Shaping a nanobody against a GSKIP domain-containing protein

The starting design is a nanobody that lays its three CDR loops and part of its framework along a helix of the target, a GSKIP domain-containing protein. All structures and binding outcomes here are computational predictions, not measurements.

Target sequence: MAIVPPPIPTFAEDTNQLSQEYGSFLHRVTVDDSDANRLYIKTKENVTLTVEFSSKGWKVCKVEPDDAPLQVKALENEIYEMPEGFLMAASDEFKRLWHESLVMKLSNLTRFGSDDGEEENKALHTCI

Starting nanobody: EVQLVESGGGLVQPGGSLRLSCAASDYLSNFLIIGWYRQAPGKGREFVAAIFFEGGTKYADSVKGRFTISRDNSKNTVYLQMNSLRAEDTAVYYCAAIRRADQDRVYWGQGTQVTVSS

Computed backbone of the complex, before any changes:
């Protein structure tokens, strides 16, 4: 009977949450095949961020391509408490779409309380 | 439980100014968005302005250039400075917010009346 070592801790729930909440504002989010704490995020501007999650937060390990805008390249080695921080700094399109989604959520919930549509009177009636 | 309390409403003449406050019972850093809505008699609530977690802002076209949203994190308060007020701005103004931890719920204040009248 072989002893199986315990599995390496992962942040699969955090990875799924990022993909689920923010995936539509990005081109692609993928998890590294060998390290579940490492993600590759491609922005709609076609910049790829390699990020790692740890007890210290989200670290931007690399920005590709090497000729990405200087302000985006400057994110390398920065640590963020929340993924929105580096996503907004790296992608103007992410920021615009995420802001729009938050306003739409507030606005949609505001309008639900005024549902005064025509009441349903009974359908009819008997058959024959 | 989170509470939002508006204040600063009142009666003002056209062209005048008011500053509304929205005091939160939680740190402002716990909200993704805090915004102002208004409701005139017989109308639905409409968006006025919002401030996002990182400090970005958005305004309805009808208030751009006249209203300014801001915040003071040390006081857990969001402000709406309203300048060049018009009769059409008469409404109850509400503060609304979405918390990061509870994103499928909107928290609302009780409202504060703004009346622009000669």
């Amino acid at each position: 009977m072989a002893i199986v070592p315990p599995p390496i801790p992962t942040f699969a729930e955090d990875t799924n949450q990022l993909s689920q909440e923010y995936g539509s504002f990005l081109h692609r989010v993928t998890v590294d095949d060998s390290d579940a704490n490492r993600l590759y995020i491609k922005t709609k501007e076609n910049v790829t961020l390699t990020v790692e999650f740890s007890s210290k937060g989200w670290k931007v390990c690399k920005v590709e391509p090497d000729d990405a805008p200087l302000q985006v390249k400057a994110l390398e080695n920065e640590i963020y408490e929340m993924p929105e921080g580096f996503l907004m700094a790296a992608s103007d399109e992410f920021k615009r779409l995420w802001h729009e989604s938050l306003v739409m959520k507030l606005s949609n919930l505001t309008r639900f309380g005024s549902d005064d549509g025509e009441e349903e009177n009974k359908a009819l009636h008997t058959c024959i | 439980e989170v509470q939002l309390v508006e204040s600063g409403g009142g009666l003002v003449q056209p062209g005048g100014s008011l500053r509304l406050s929205c005091a939160a019972s939680d740190y402002l850093s716990n909200f993704l968005i805090i915004g102002w809505y208004r409701q005139a008699p017989g109308k639905g609530r409409e968006f006025v302005a919002a401030i996002f977690f990182e400090g970005g802002t958005k305004y309805a076209d009808s208030v751009k250039g006249r209203f300014t949203i801001s915040r003071d994190n040390s006081k857990n308060t969001v402000y709406l400075q309203m300048n060049s007020l018009r009769a059409e701005d008469t409404a109850v103004y509400y503060c609304a917010a979405i918390r990061r931890a509870d994103q499928d719920r909107v928290y609302w204040g009780q409202g504060t009346q703004v009346t622009v009248s000669s």

Numbering runs sequentially along each chain, without an antibody scheme. The binder's L32, I33, F52, I98 and V106 cover a largely hydrophobic stripe formed by target W98, L102, V103, L106 and L109. Toward one end, binder E54 hydrogen-bonds to target H99, and binder R100 makes a salt bridge with target E84. Toward the other, the binder's framework Y37 hydrogen-bonds to target S107. This design is the current lead as we begin, and swaps always refer to the binder.

The first step makes L32I and I33N in CDR1, and is expected to reduce affinity sharply. Binder I32 still meets target W98 and L102, but binder N33 only grazes the patch of target L102, V103 and L106 that isoleucine covered. The pose shifts, and binder Y37 loses a hydrogen bond to target S107. A polar amide is probably a poor partner for that greasy patch.

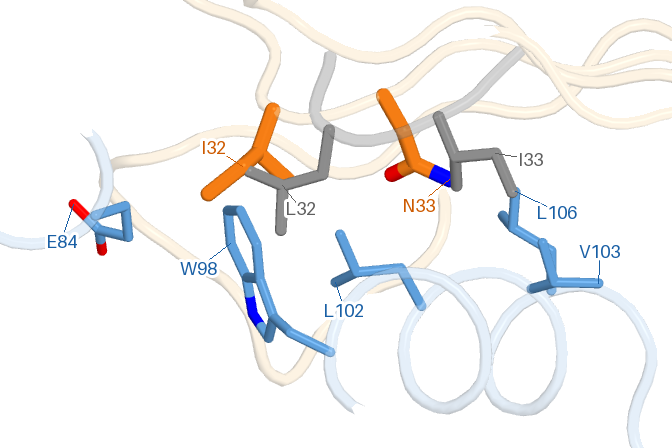
L32I and I33N beside target W98, L102, V103 and L106, with old side chains gray, new ones orange and target residues blue. Only one of the repeated predictions is pictured each time, with dashes for its possible hydrogen bonds; the text goes by what most predictions agree on, which may be fewer bonds.

Next come L32F, F52K and I98Y, with a large expected loss of affinity. The model cannot place this variant reliably. Lysine replaces a ring that lay against target H99, L102 and V103, a plausible cost, though the three swaps cannot be separated.

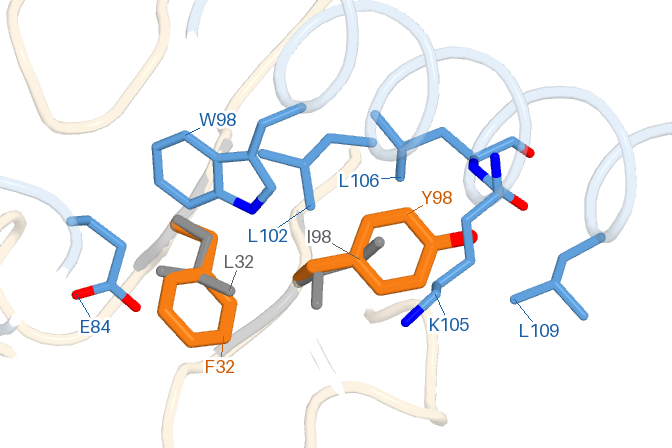
L32F and I98Y laid onto the earlier pose, near target W98, L102, K105 and L106.

With I33L, E54Q and V106T, predicted affinity falls steeply. All three new residues keep their predecessors' partners, so their own contacts do not explain it. The binder does settle differently, and its Y37 gives up both hydrogen bonds to target S107.

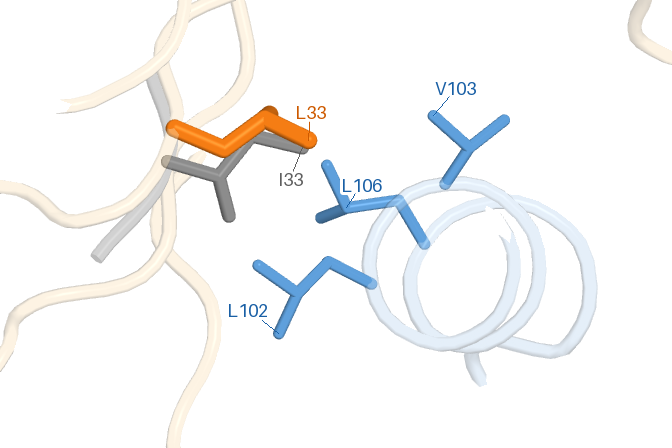
I33L beside target L102, V103 and L106.

Pairing E54F with V106Y is expected to weaken binding greatly, and leaves no trustworthy pose. Phenylalanine cannot supply the glutamate's hydrogen bond to target H99, and tyrosine may be too bulky where valine met target L106 and L109.

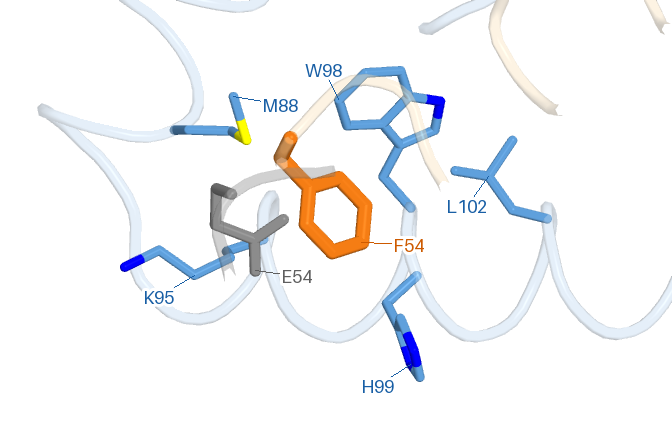
E54F near target M88, K95, W98 and H99.

For F52S with Q103M, the model expects much lower affinity. The placement becomes uncertain. Binder Q103 reached target K105 through a backbone hydrogen bond, which methionine could in principle keep, so losing the broad CDR2 ring seems the likelier problem.

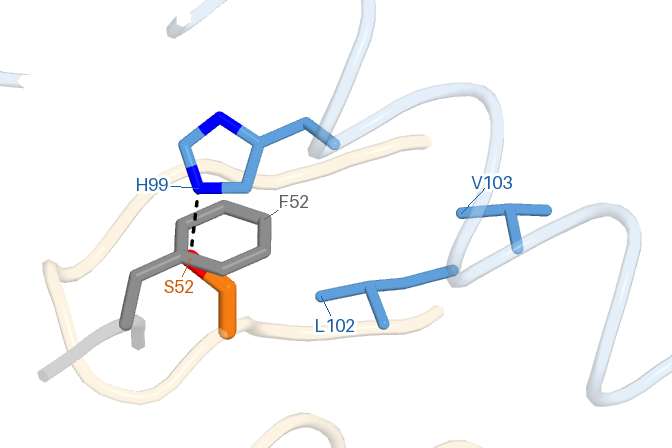
F52S near target H99, L102 and V103.

A step combining L32Q, I33V and F52N should reduce affinity heavily, according to the prediction. No dependable pose emerges. All three original side chains touched target L102, and making two polar and the third smaller presumably strips away its hydrophobic cover.

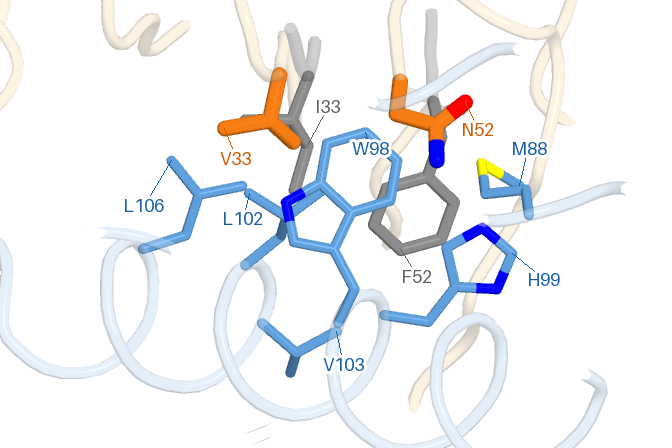
F52N and I33V near target H99, L102, V103 and L106.

Now take G56R, I98L and Q103L, which are expected to reduce affinity. Binder G56 only brushed target H99, whereas arginine presses against it and against target K95, bringing two positive charges together. Binder L98 keeps its contacts with target K105 and L106, but binder L103 loses the backbone hydrogen bond to that lysine. Repulsion and the missing bond may both contribute.

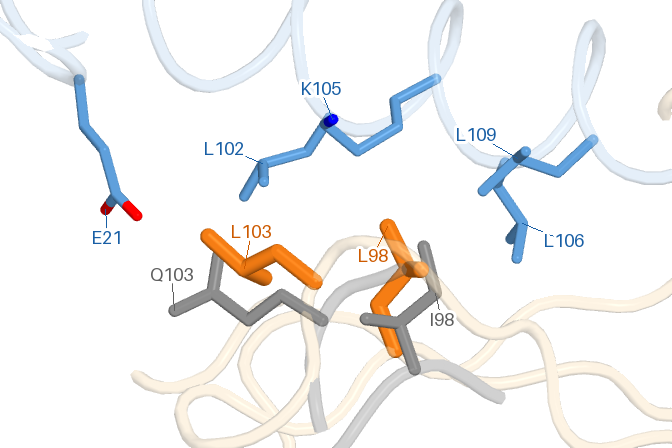
I98L and Q103L beside target E21, K105, L106 and L109.

I33N together with K58V brings a large drop in expected affinity. In a shifted pose, the asparagine holds only target L102, letting go of V103 and L106, and the valine hardly reaches target V103, where lysine had rested. The middle of the stripe appears to be left poorly covered.

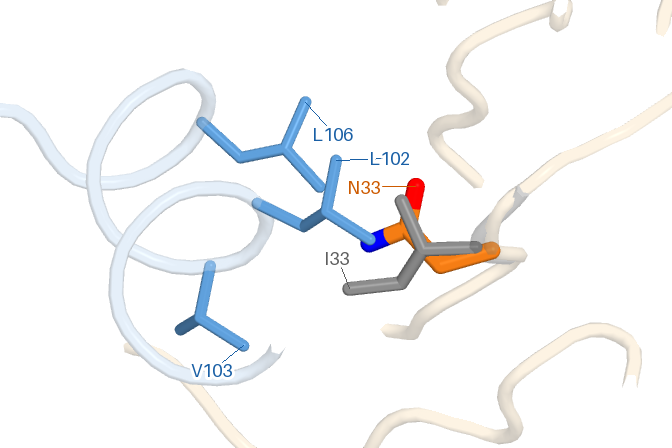
I33N near target L102, V103 and L106, with the old binder laid onto the new pose.

The trio I33P, F52S and I98F is expected to cut affinity severely. Proline and the new phenylalanine retain the old partners, but serine keeps only target H99, abandoning L102 and V103. Binder Y37 slides toward target L109, which suggests that the binder has slipped along the helix.

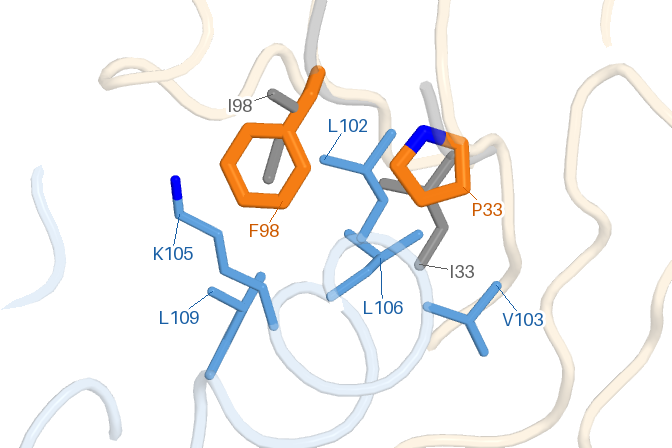
I98F and I33P near target L102, V103, K105 and L106, with the old binder laid onto the new pose.

When I33A joins A97Y, predicted affinity goes down. Alanine reaches only L102 of the three target residues that isoleucine covered, and the tyrosine, for all its size, makes just the same faint contact with target L106 as before. The pose shifts and adds contacts elsewhere, evidently without making up the difference.

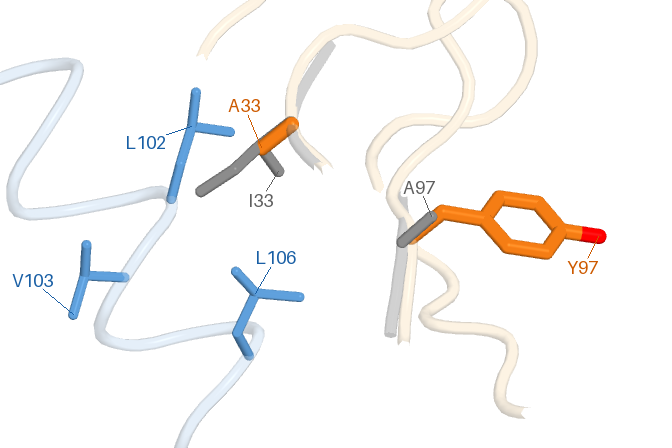
I33A and A97Y beside target L102, V103 and L106.

The next step, F53L with V106G, is expected to enhance affinity. Neither residue at binder position 53 holds a steady target contact, and glycine gives up the valine's packing on target L106 and L109. The pose adjusts, and binder I98 now reaches target L109. Removing the valine may let CDR3 settle better, but the contacts alone do not explain the gain. Both swaps pass into the current lead.

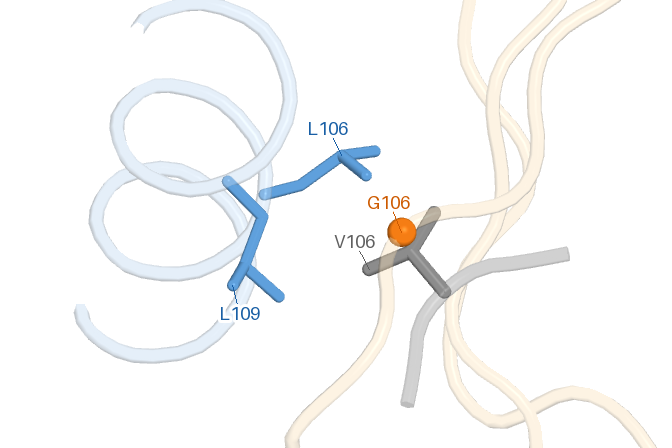
V106G beside target L106 and L109.

On that background, L32F, K58E and R100G raise expected affinity. The pose shifts, and binder F32 keeps the leucine's partners, target W98 and L102, while extending to target M82 and E84. Glycine surrenders the arginine's contacts with those last two, salt bridge included, and binder position 58 goes from a glancing contact to nothing steady. The ring's wider reach is a plausible source of the gain, though no swap is tested alone. All three join the current lead.

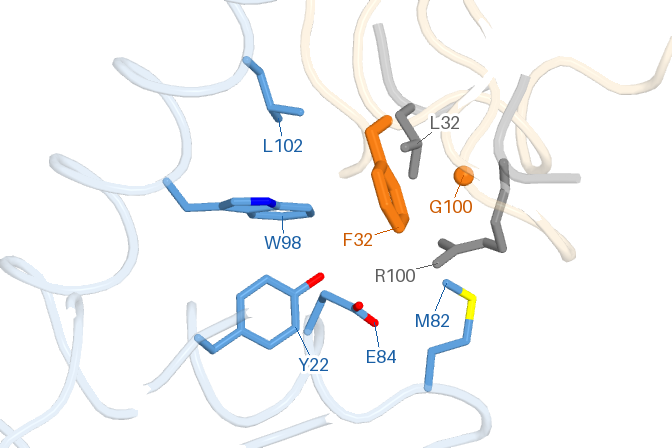
L32F and R100G near target Y22, M82, E84, W98 and L102.

Trying F52H with I98M gives a steep predicted decline in affinity, and the model finds no convincing pose. Histidine is a smaller, more polar ring to set against target L102 and V103, and methionine is floppier than the isoleucine on target K105 and L106. Either could loosen the fit.

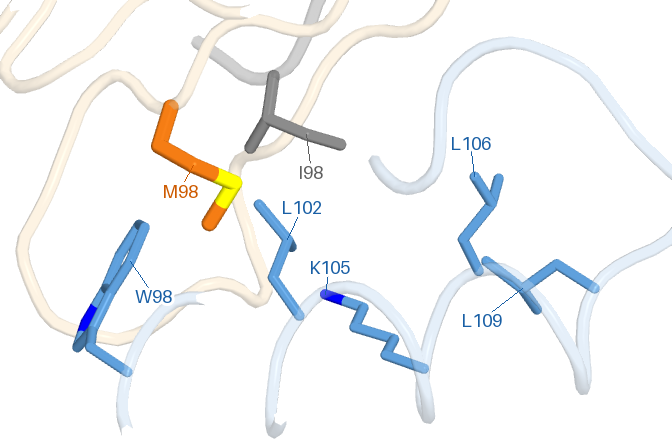
I98M near target L102, K105 and L106.

With I33L, E54R and I98F, affinity is expected to suffer badly. There is no reliable complex to inspect. Two side chains that met target L106 change shape, and the acid bonded to target H99 becomes a positive charge, which target K95 nearby might repel.

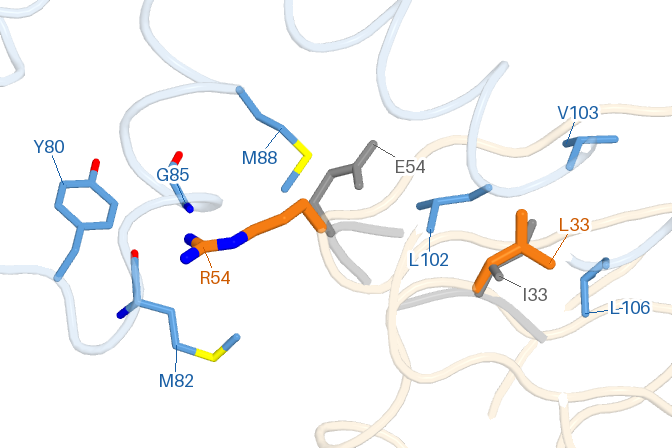
E54R and I33L laid onto the earlier pose, near target M88, L102, V103 and L106.

F32Y and F52R together are expected to reduce affinity by a wide margin. The binder's position is again unresolved. Both rings lay on target L102, and now one gains a hydroxyl while the other gives way to a charged side chain. Arginine is the more drastic change, but tyrosine is not cleared.

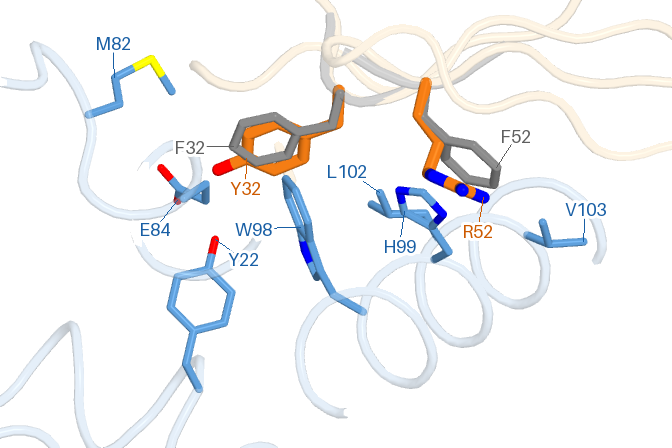
F32Y and F52R laid onto the earlier pose, near target M82, W98, H99 and L102.

Then come L53I and E54D, neighbors in CDR2, and expected affinity improves. Isoleucine rests on target W98, where leucine had no steady contact. Aspartate keeps the glutamate's contact with target M88 and its hydrogen bond to H99, and binder Q103 gains a hydrogen bond to target K105. The shorter acid may draw the loop closer, or the new packing may be what counts. Both swaps enter the current lead.

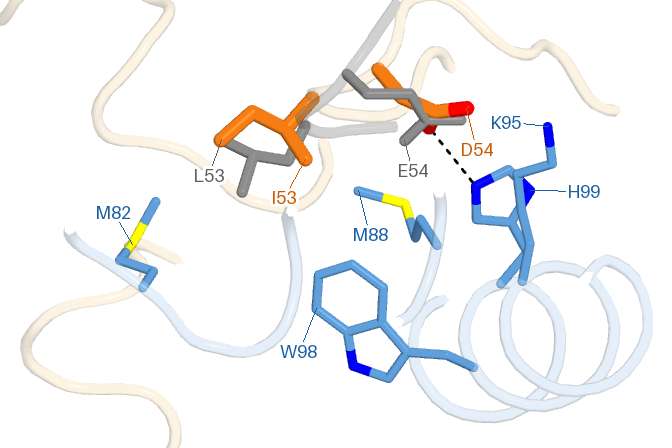
E54D and L53I beside target M88, K95, W98 and H99.

Restoring two starting residues, through F32L and G106V, is expected to lower affinity greatly. Valine regains target L106 and L109, but the pose moves, and leucine loses target M82, E84 and W98, keeping L102 and picking up F11. This supports the value of binder F32 and G106 as a pair, without telling us each one's share.

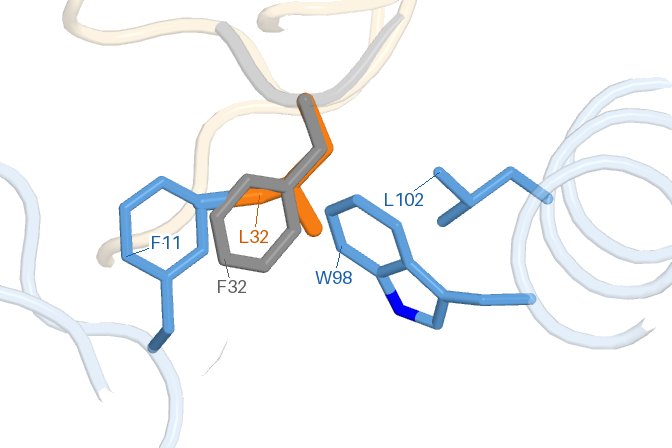
F32L near target F11, W98 and L102, with the old binder laid onto the new pose.

With F32V and D54K, the forecast is far weaker binding. No credible pose remains. Valine is probably too short to span target M82 and W98 as the ring did, and lysine reverses the charge facing target H99.

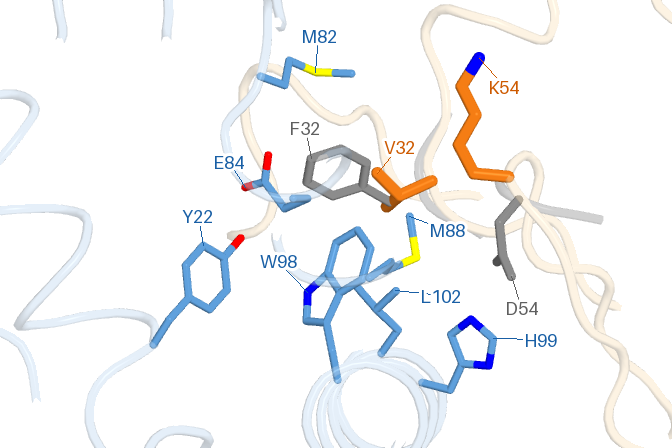
F32V and D54K laid onto the earlier pose, near target M82, M88, W98 and H99.

The best design overall is therefore the current lead, carrying L32F, F53I, E54D, K58E, R100G and V106G. It is expected to bind far more strongly than the start, and the model is confident of its interface.

Final nanobody: EVQLVESGGGLVQPGGSLRLSCAASDYLSNFFIIGWYRQAPGKGREFVAAIFIDGGTEYADSVKGRFTISRDNSKNTVYLQMNSLRAEDTAVYYCAAIRGADQDRGYWGQGTQVTVSS

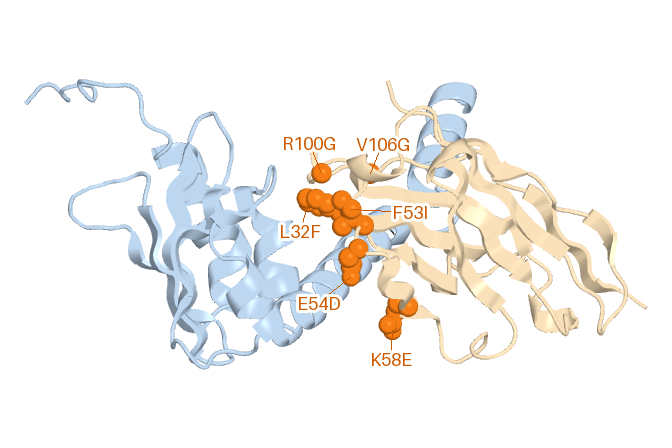
The final complex, with the target pale blue, the binder pale orange and side chains that differ from the start as orange spheres.

So what does this target want? The predictions favor close hydrophobic cover along its helix: binder F32 across target M82, W98 and L102, binder I33 on target L102, V103 and L106, binder F52 on target H99, L102 and V103, and binder I98 on target K105 and L106. Every variant that replaces binder I33, F52 or I98 fares worse, although always with other swaps present.

Around that core, the predictions favor binder I53 against target W98, a short acid at binder position 54 for target H99, and hydrogen bonds from binder Y37 to target S107 and from binder Q103 to target K105. Glycine serves at binder positions 100 and 106, so neither the salt bridge nor the valine's packing appears essential. The changes to avoid, on these predictions, are small or polar side chains at binder positions 33 and 52, positive charge at 52, 54 or 56, and added bulk at 106.